The target is a DUF2218 domain-containing protein from Phenylobacterium sp.

Target sequence: MRSSSTIVTDHSHLYMAQLCHHFVDGAVAVLRDREGRIAFEAGEVYLRSSPVTLMILAQAPEPEALSVLEQTVEDQLRRLAEREPDLDVEWRRAPQPVDARP

Starting minibinder sequence: SSRKKLLEVFDIAMMAVFGGDEEAFEALKNAKLSKNQLKFIVDNFSEFASEYEEEAEEVAKSKDYDPEEYQSAQRKVKRIGEAISILKKANQ

Predicted starting complex, target first:
Amino acid sequence: MRSSSTIVTDHSHLYMAQLCHHFVDGAVAVLRDREGRIAFEAGEVYLRSSPVTLMILAQAPEPEALSVLEQTVEDQLRRLAEREPDLDVEWRRAPQPVDARP
Amino acid sequence: SSRKKLLEVFDIAMMAVFGGDEEAFEALKNAKLSKNQLKFIVDNFSEFASEYEEEAEEVAKSKDYDPEEYQSAQRKVKRIGEAISILKKANQ
């Protein structure tokens, strides 16, 4: 299951780097120029930055695990973004395949 | 709002390209964008494609060449091209 959030901010690269640094505790966090990846127990988070957007793609096997990733990353982003308390963080879940069972 | 629509389509494109979600590609066919919104998404994803093209070139020159790493970068370039084509067609 996948979820995506695209966040408008002028600090996208900084926030991406800080998120990757915060979550590196034995799980692999890979940071490159404009992309990052964080392996959590519950699943995986992929990040990209542009000059005006931070893009976050979360993936997990189950809806509850995906919600944990979304909340974990969003909570930390909001702590990092004290100067932007009104950041618009909205998650959009990928459409379910036809063969997926509720 | 105009910004909400832009971010919604941007997220669908992210899931199509980086998630490989066929349903997300299908959803892009119905995305209606202004000229400025279309340009914003196309410019960003074109830059992503350029980065993956460069990555593929670097991998191909590596002494420890990994075919899967090369193919992964090329798949992203191809998916980005498909997403851009779909969005342009939907907003002719």
């Amino acid at each position: 299951m996948r979820s995506s959030s695209t966040i408008v901010t002028d600090h996208s690269h900084l926030y991406m780097a800080q998120l990757c640094h915060h979550f590196v505790d034995g799980a692999v966090a890979v940071l490159r120029d404009r992309e990052g990846r964080i392996a959590f127990e519950a699943g995986e988070v992929y990040l990209r930055s542009s000059p005006v957007t931070l893009m976050i793609l979360a993936q997990a096997p189950e809806p509850e695990a995906l919600s944990v990733l979304e909340q974990t990353v969003e909570d930390q982003l909001r702590r990092l973004a004290e100067r932007e308390p009104d950041l618009d963080v909205e998650w959009r879940r990928a459409p379910q395949p036809v063969d997926a069972r509720p | 709002s105009s910004r909400k629509k832009l971010l919604e389509v941007f997220d669908i494109a992210m899931m199509a390209v980086f998630g490989g979600d066929e349903e997300a590609f299908e959803a892009l066919k119905n995305a209606k964008l202004s000229k400025n919104q279309l340009k914003f998404i196309v410019d960003n994803f074109s830059e992503f494609a350029s980065e993956y093209e460069e990555e593929a070139e670097e991998v191909a020159k590596s002494k420890d060449y990994d075919p899967e790493e090369y193919q992964s970068a090329q798949r992203k370039v191809k998916r980005i091209g498909e997403a851009i084509s779909i969005l342009k067609k939907a907003n002719q």

All structures and binding outcomes described here are computed predictions, with no experimental measurement behind them.

## Variant 1: F10→L

For the F10→L variant, predicted binding is far better than for the starting design. In the binder's first helix, phenylalanine touches target T6 and M55, whereas leucine retains only T6. The contacts do not explain the gain, although a smaller hydrophobic side chain may fit more easily against the target's strands. The mutation is carried forward.

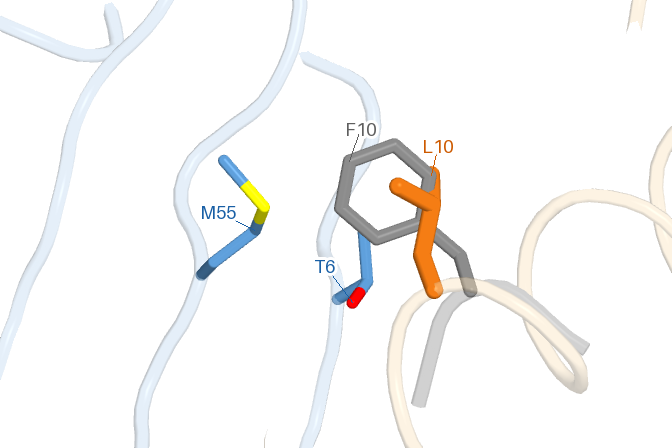
F10→L beside target T6 and M55, with the old side chain gray, the new one orange and target residues blue. Only one of the repeated predictions is pictured each time, with dashes for its possible hydrogen bonds; the text counts only contacts that most of the models share.

## Variant 2: M14→L

M14→L produces much weaker predicted binding than the best design so far. This first-helix methionine lies against target Y46 and M55. Leucine keeps M55 but trades Y46 for L57, and binder M15 loses target R2. A shorter, branched side chain may be unable to reach the tyrosine. Methionine stays.

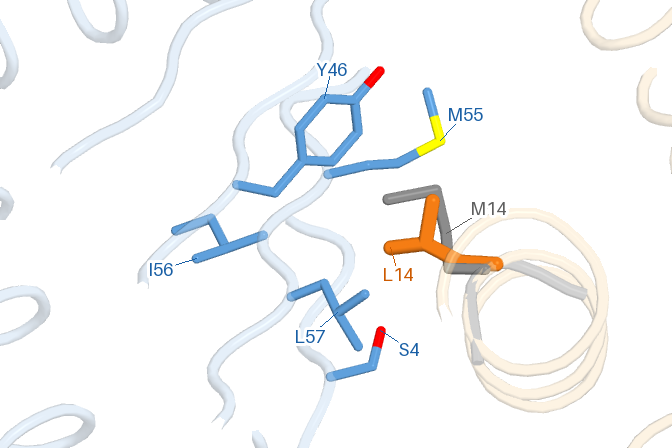
M14→L with target Y46, M55 and L57.

## Variant 3: E47→S

E47→S neither helps nor hurts modelled binding. In the binder's third helix, a salt bridge to target R34 becomes a hydrogen bond, while binder D21 loses its packing with target R2. The charge at position 47 appears dispensable, but serine is not adopted.

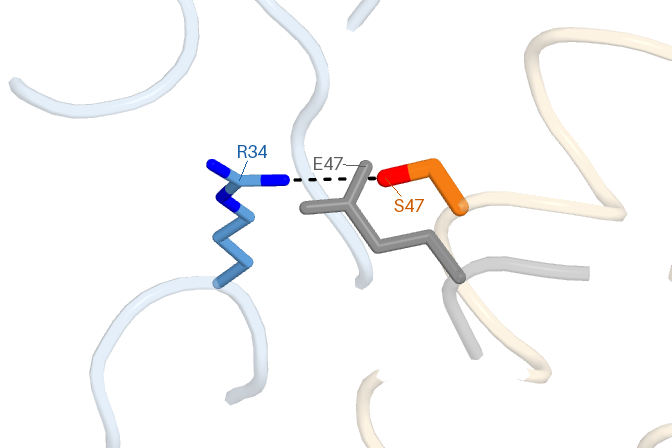
E47→S with target R34.

## Variant 4: M15→I and E69→R

With M15→I and E69→R, the design is predicted to bind better. In the first helix, isoleucine keeps methionine's contacts with target R2, S4 and A94, gives up R92 and adds S3 and L57. Binder position 69, in the fourth helix, previously had no stable contact and now places a positive charge near target R32. Improved packing is a plausible explanation, but neither mutation is tested alone. Both are carried forward.

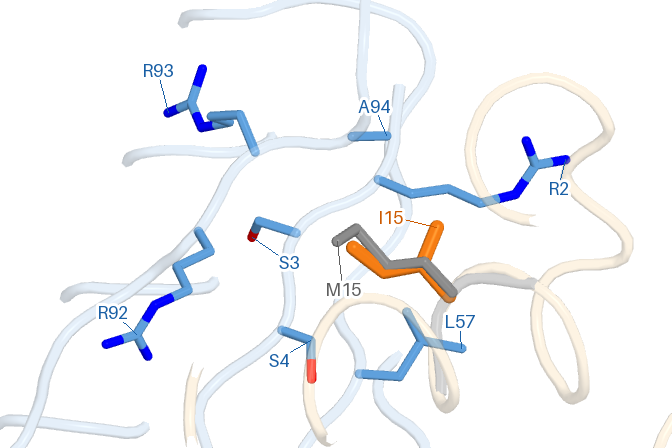
M15→I with target R2, S3, S4, L57, R92 and A94.

## Variant 5: M14→F

M14→F leaves predicted binding essentially unaltered. Phenylalanine preserves the contacts with target Y46 and M55 and extends to R48, I56 and L57, while binder L10 and F45 also meet target M55. Unlike leucine, it still reaches the tyrosine, which may be why it is tolerated. The extra contacts bring no advantage, and methionine stays.

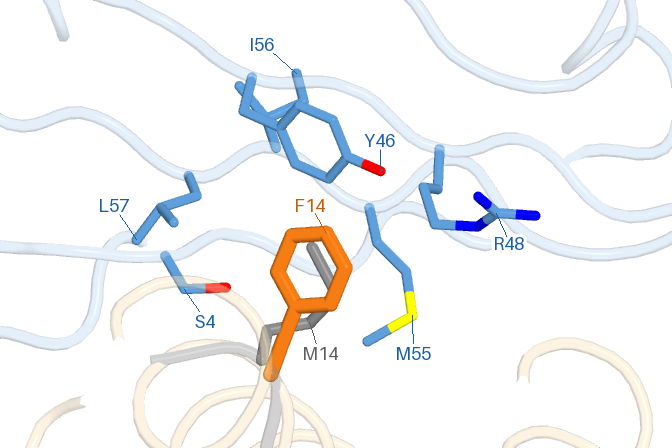
M14→F with target Y46, R48, M55, I56 and L57.

## Variant 6: L7→Y

L7→Y severely hurts modelled binding. Leucine in the first helix rests on target T6 and V8, but tyrosine touches only V8. Binder R3 also loses target V8, and binder E47 its salt bridge to target R34. The bulky ring may disturb how this end of the helix sits. Leucine is retained.

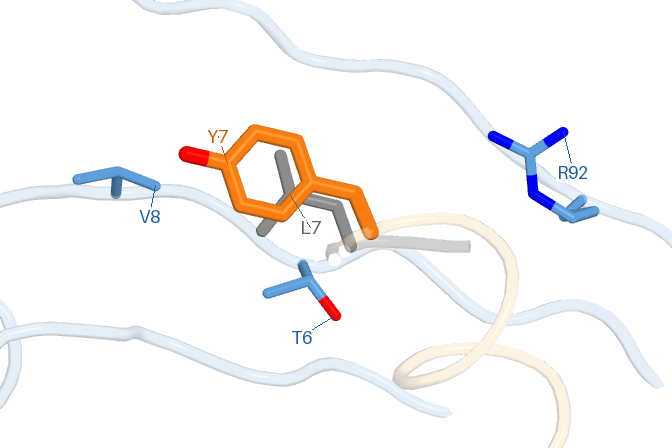
L7→Y with target T6 and V8.

## Variant 7: F18→Y

The F18→Y variant is predicted to bind no differently. Either ring, late in the first helix, lies against target Y46 and R48, and the new hydroxyl adds a hydrogen bond to R48. Binder L10 and M14 gain contacts, while binder E47 loses its salt bridge. The shared ring seems to matter more than the hydroxyl, and phenylalanine stays.

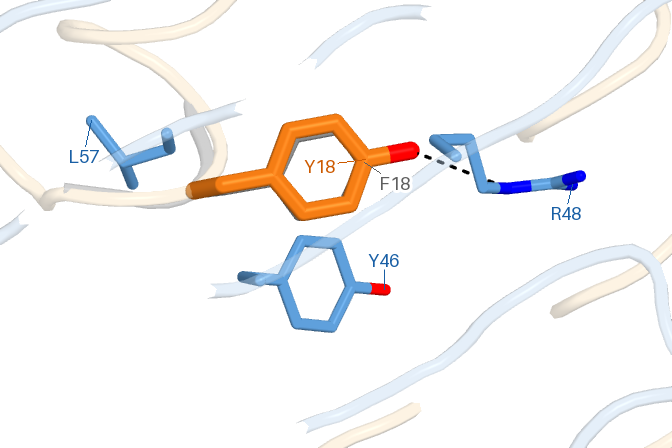
F18→Y with target Y46 and R48.

## Variant 8: Y52→D

Y52→D yields tighter predicted binding. The third-helix tyrosine hydrogen-bonds to target E35, Y46 and R48. Aspartate instead forms a salt bridge with R48, although it also sits near the like-charged E35. Binder L10 gains target M55 and binder M14 gains S4 and R48, while binder L7 loses V8. The charge pairing and closer packing may outweigh the repulsion. This variant becomes the best design so far.

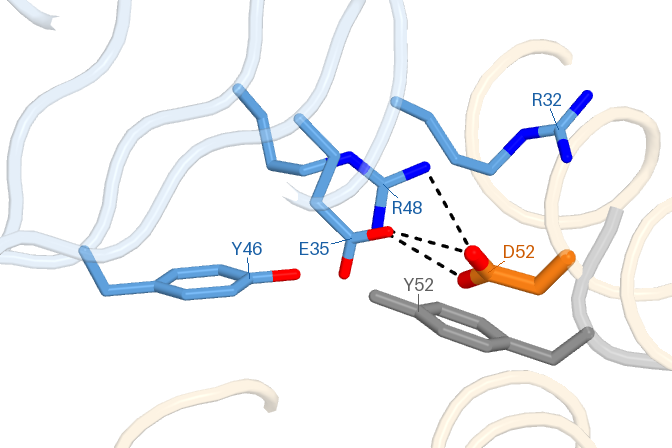
Y52→D with target E35, Y46 and R48.

## Variant 9: E47→R and E55→L

E47→R with E55→L, both in the third helix, neither helps nor hurts modelled binding. Binder E47 now rests against target P51, as does the arginine replacing it. Leucine at 55 forfeits a salt bridge to target R32 and finds no lasting partner, and binder M14 and F18 lose target R48. Neither glutamate appears essential, unless the effects cancel. The pair is not adopted.

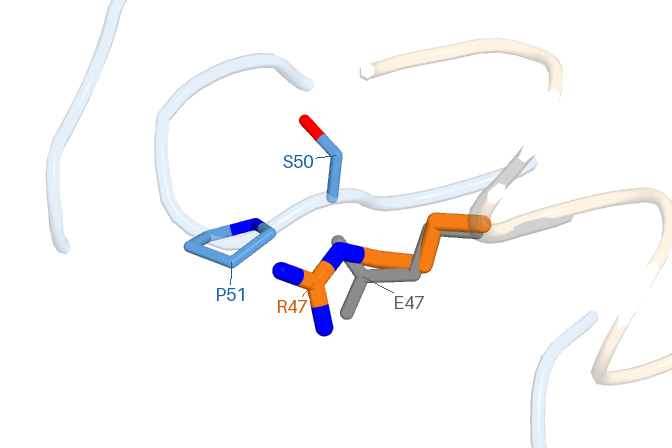
E47→R with target S50 and P51.

## Variant 10: E23→N

For E23→N, predicted binding is about the same. Both side chains, in the binder's second helix, touch P97 in the target's C-terminal tail. Proline offers no charged partner, so removing the charge plausibly costs little. Glutamate stays.

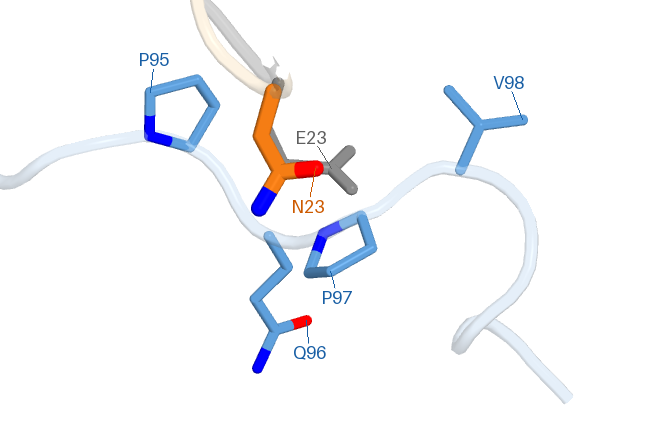
E23→N with target P95 through V98.

## Variant 11: I15→Y

I15→Y gives weaker predicted binding. Tyrosine trades target S3 for L57 and hydrogen-bonds to the backbone of S4 and R92. However, binder D11 loses its hydrogen bond to the target S5 backbone, binder M14 loses Y46, and binder R3 loses V8. The large ring may displace the helix, so that new bonds come at the expense of established contacts. Isoleucine is retained.

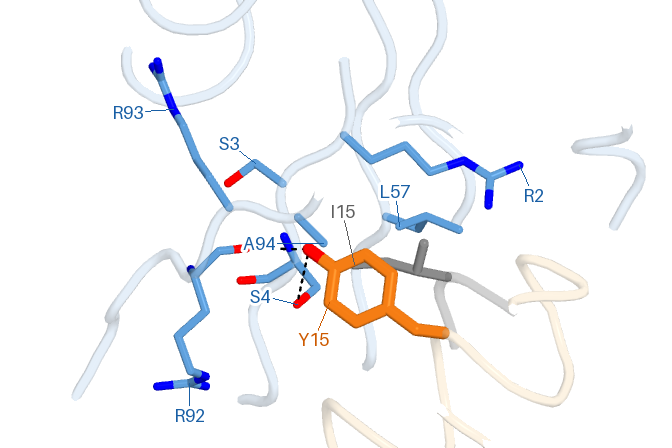
I15→Y with target S3, S4, L57 and R92.

## Variant 12: E8→R

E8→R has no appreciable effect on modelled binding. Either side chain at this first-helix position lies against target R92. Tolerance of the charge reversal suggests that the contact depends little on electrostatics. Glutamate stays.

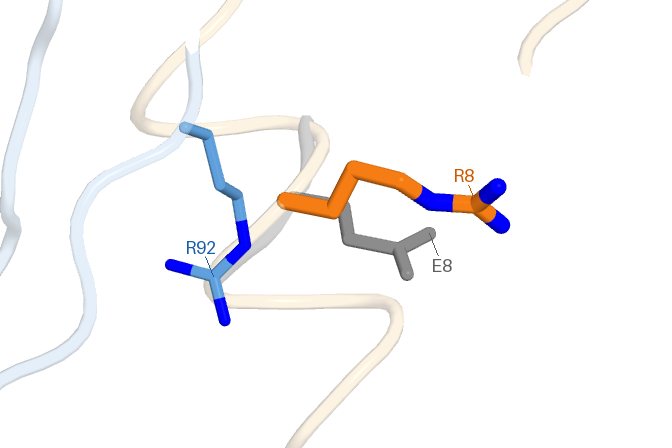
E8→R with target R92.

## Variant 13: G19→Y and E47→V

With G19→Y and E47→V, the design is predicted to bind worse. Glycine, ending the first helix, makes a backbone hydrogen bond to target R2; tyrosine replaces this with side-chain contacts to R2, L57 and P102. Valine only grazes target S50 and P51. Despite a new salt bridge from binder R3 to target D88, binder D11 again loses the S5 backbone. Earlier tolerance at position 47 casts suspicion on the tyrosine, but the effects are not separated. Neither mutation is kept.

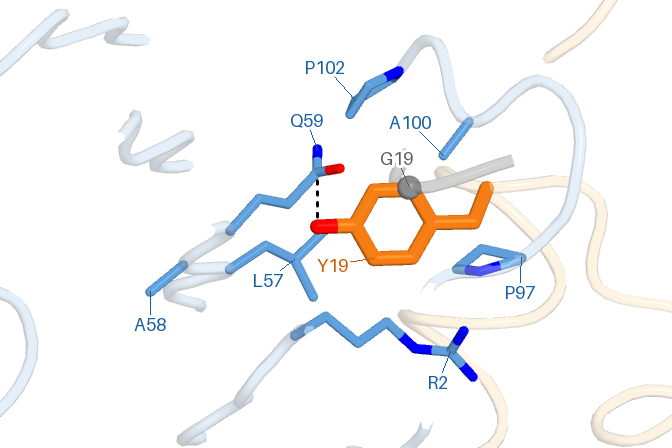
G19→Y with target R2, L57 and P102.

## Variant 14: L10→I and D52→W

L10→I with D52→W produces far weaker predicted binding. Isoleucine touches target T6 and M55, just as leucine does. Tryptophan gives up the salt bridge to target R48 and lies against L31 and E35, while binder M14 loses target S4 and L57. The lost charge pair may be responsible, though isoleucine's different branching could contribute. Both mutations are discarded.

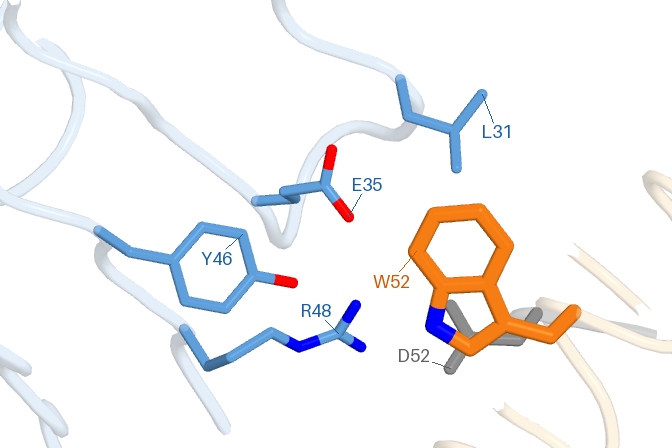
D52→W with target L31, E35 and R48.

## Variant 15: E23→L

E23→L neither helps nor hurts modelled binding. Leucine extends the contact from target P97 to P95 and Q96. As with asparagine, the position seems indifferent to chemistry, perhaps because the target's tail is flexible. Glutamate stays.

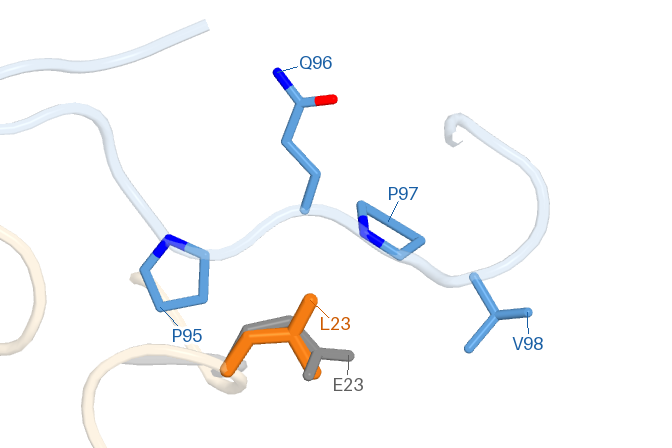
E23→L with target P95, Q96 and P97.

## Variant 16: I15→V and D52→N

For the I15→V and D52→N variant, predicted binding is much worse. The shorter valine loses target R2, S3 and S4, keeping only A94. Asparagine hydrogen-bonds to target E35, but lacks the charge for a salt bridge with R48. Binder L10 and M14 also lose contacts. Either mutation, conservative as it looks, could account for the decline, and neither is kept.

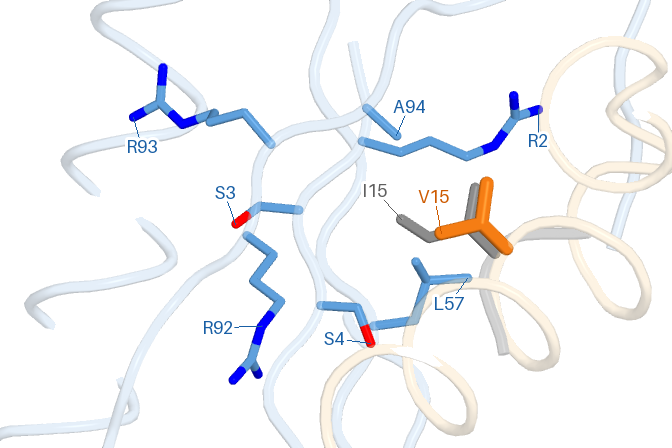
I15→V with target R2, S3, S4 and A94.

## Variant 17: D11→N and E51→D

D11→N with E51→D leaves predicted binding unaltered. In the first helix, asparagine reproduces aspartate's hydrogen bonds to target S4, T6 and the backbone of S5 and T6, suggesting that geometry matters more than charge here. In the third helix, D51 retains the salt bridge to target R48 and adds one to R32. The pair is not adopted.

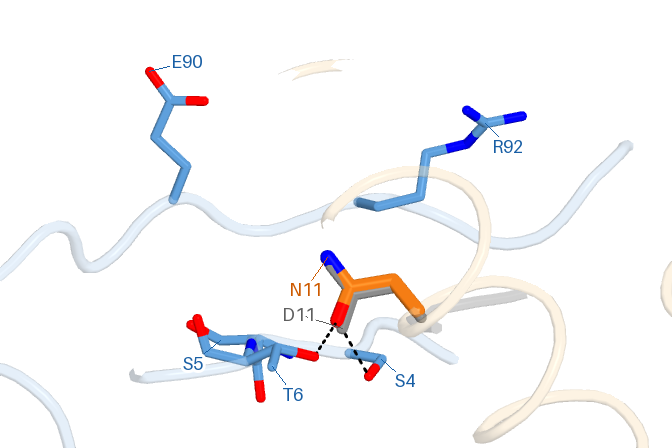
D11→N with target S4, S5, T6 and R92.

## Variant 18: D21→M

D21→M makes little difference to modelled binding. In the loop after the first helix, methionine gives up a salt bridge to target R2 but still touches that residue and reaches A94. The added packing may offset the lost charge pair. Aspartate stays.

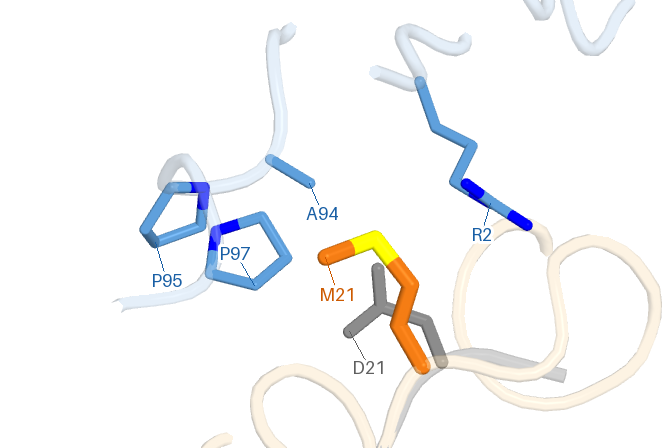
D21→M with target R2 and A94.

## Variant 19: M14→Q and D52→F

With M14→Q and D52→F, the design is predicted to bind far worse. Glutamine hydrogen-bonds to the backbone of target S5 and I56, but of methionine's broad packing, which includes Y46, only M55 remains. Phenylalanine rests against target E35 and forfeits the R48 salt bridge. Both losses echo earlier declines, although their shares cannot be separated. Neither mutation is kept.

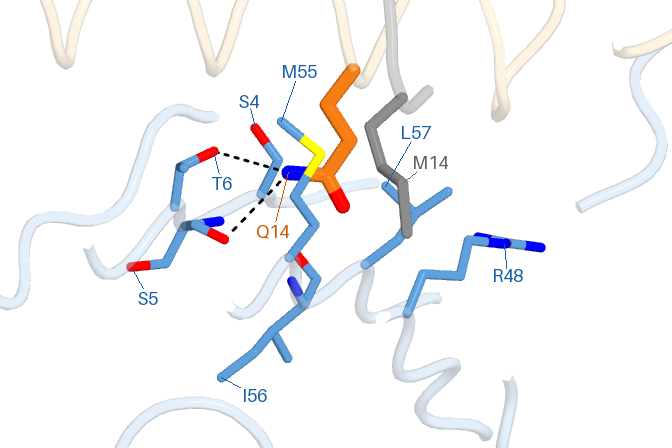
M14→Q with target S5, M55 and I56.

## Final design and target preferences

The best design overall is variant 8, carrying F10→L, M15→I, E69→R and Y52→D. It has a confidently modelled interface and is predicted to bind far better than the starting design.

Final sequence: SSRKKLLEVLDIAMIAVFGGDEEAFEALKNAKLSKNQLKFIVDNFSEFASEDEEEAEEVAKSKDYDPERYQSAQRKVKRIGEAISILKKANQ

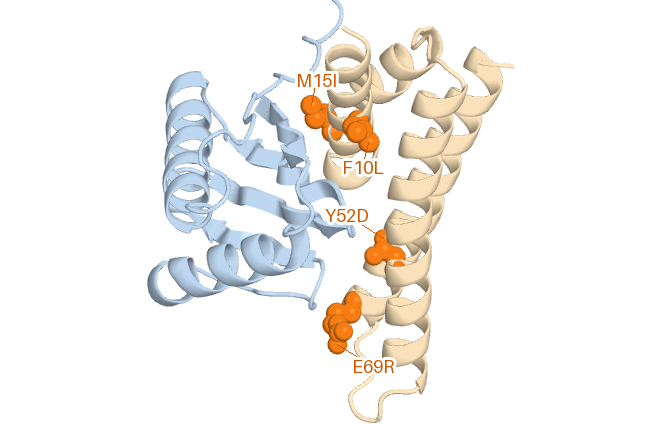
The final complex, with the target pale blue, the binder pale orange and side chains that differ from the start as orange spheres.

The predictions favor a first helix fitted closely against the target's strands, with leucine at binder positions 7 and 10 near target T6, and a hydrogen-bonding aspartate or asparagine at 11 along target S4 to T6. Binder position 14 suits methionine or phenylalanine, hydrophobic side chains that reach both target Y46 and M55. Isoleucine at 15, whose benefit is seen only alongside R69, and an aromatic ring at 18 complete this face.

In the third helix, the predictions favor aspartate at 52, paired with target R48. Every variant that removes it fares far worse, although each carries a second mutation. Binder F40, N44 and F48 also meet the target but remain untested, while positions 8, 21, 23 and 47 tolerate changes of charge.

The mutations to avoid are tyrosine at 7 or 15 and leucine at 14, and, less certainly, glutamine at 14, valine at 15 and tyrosine at 19. Added contacts alone do not improve predicted binding, and preserving the close fit of the first helix appears to matter more.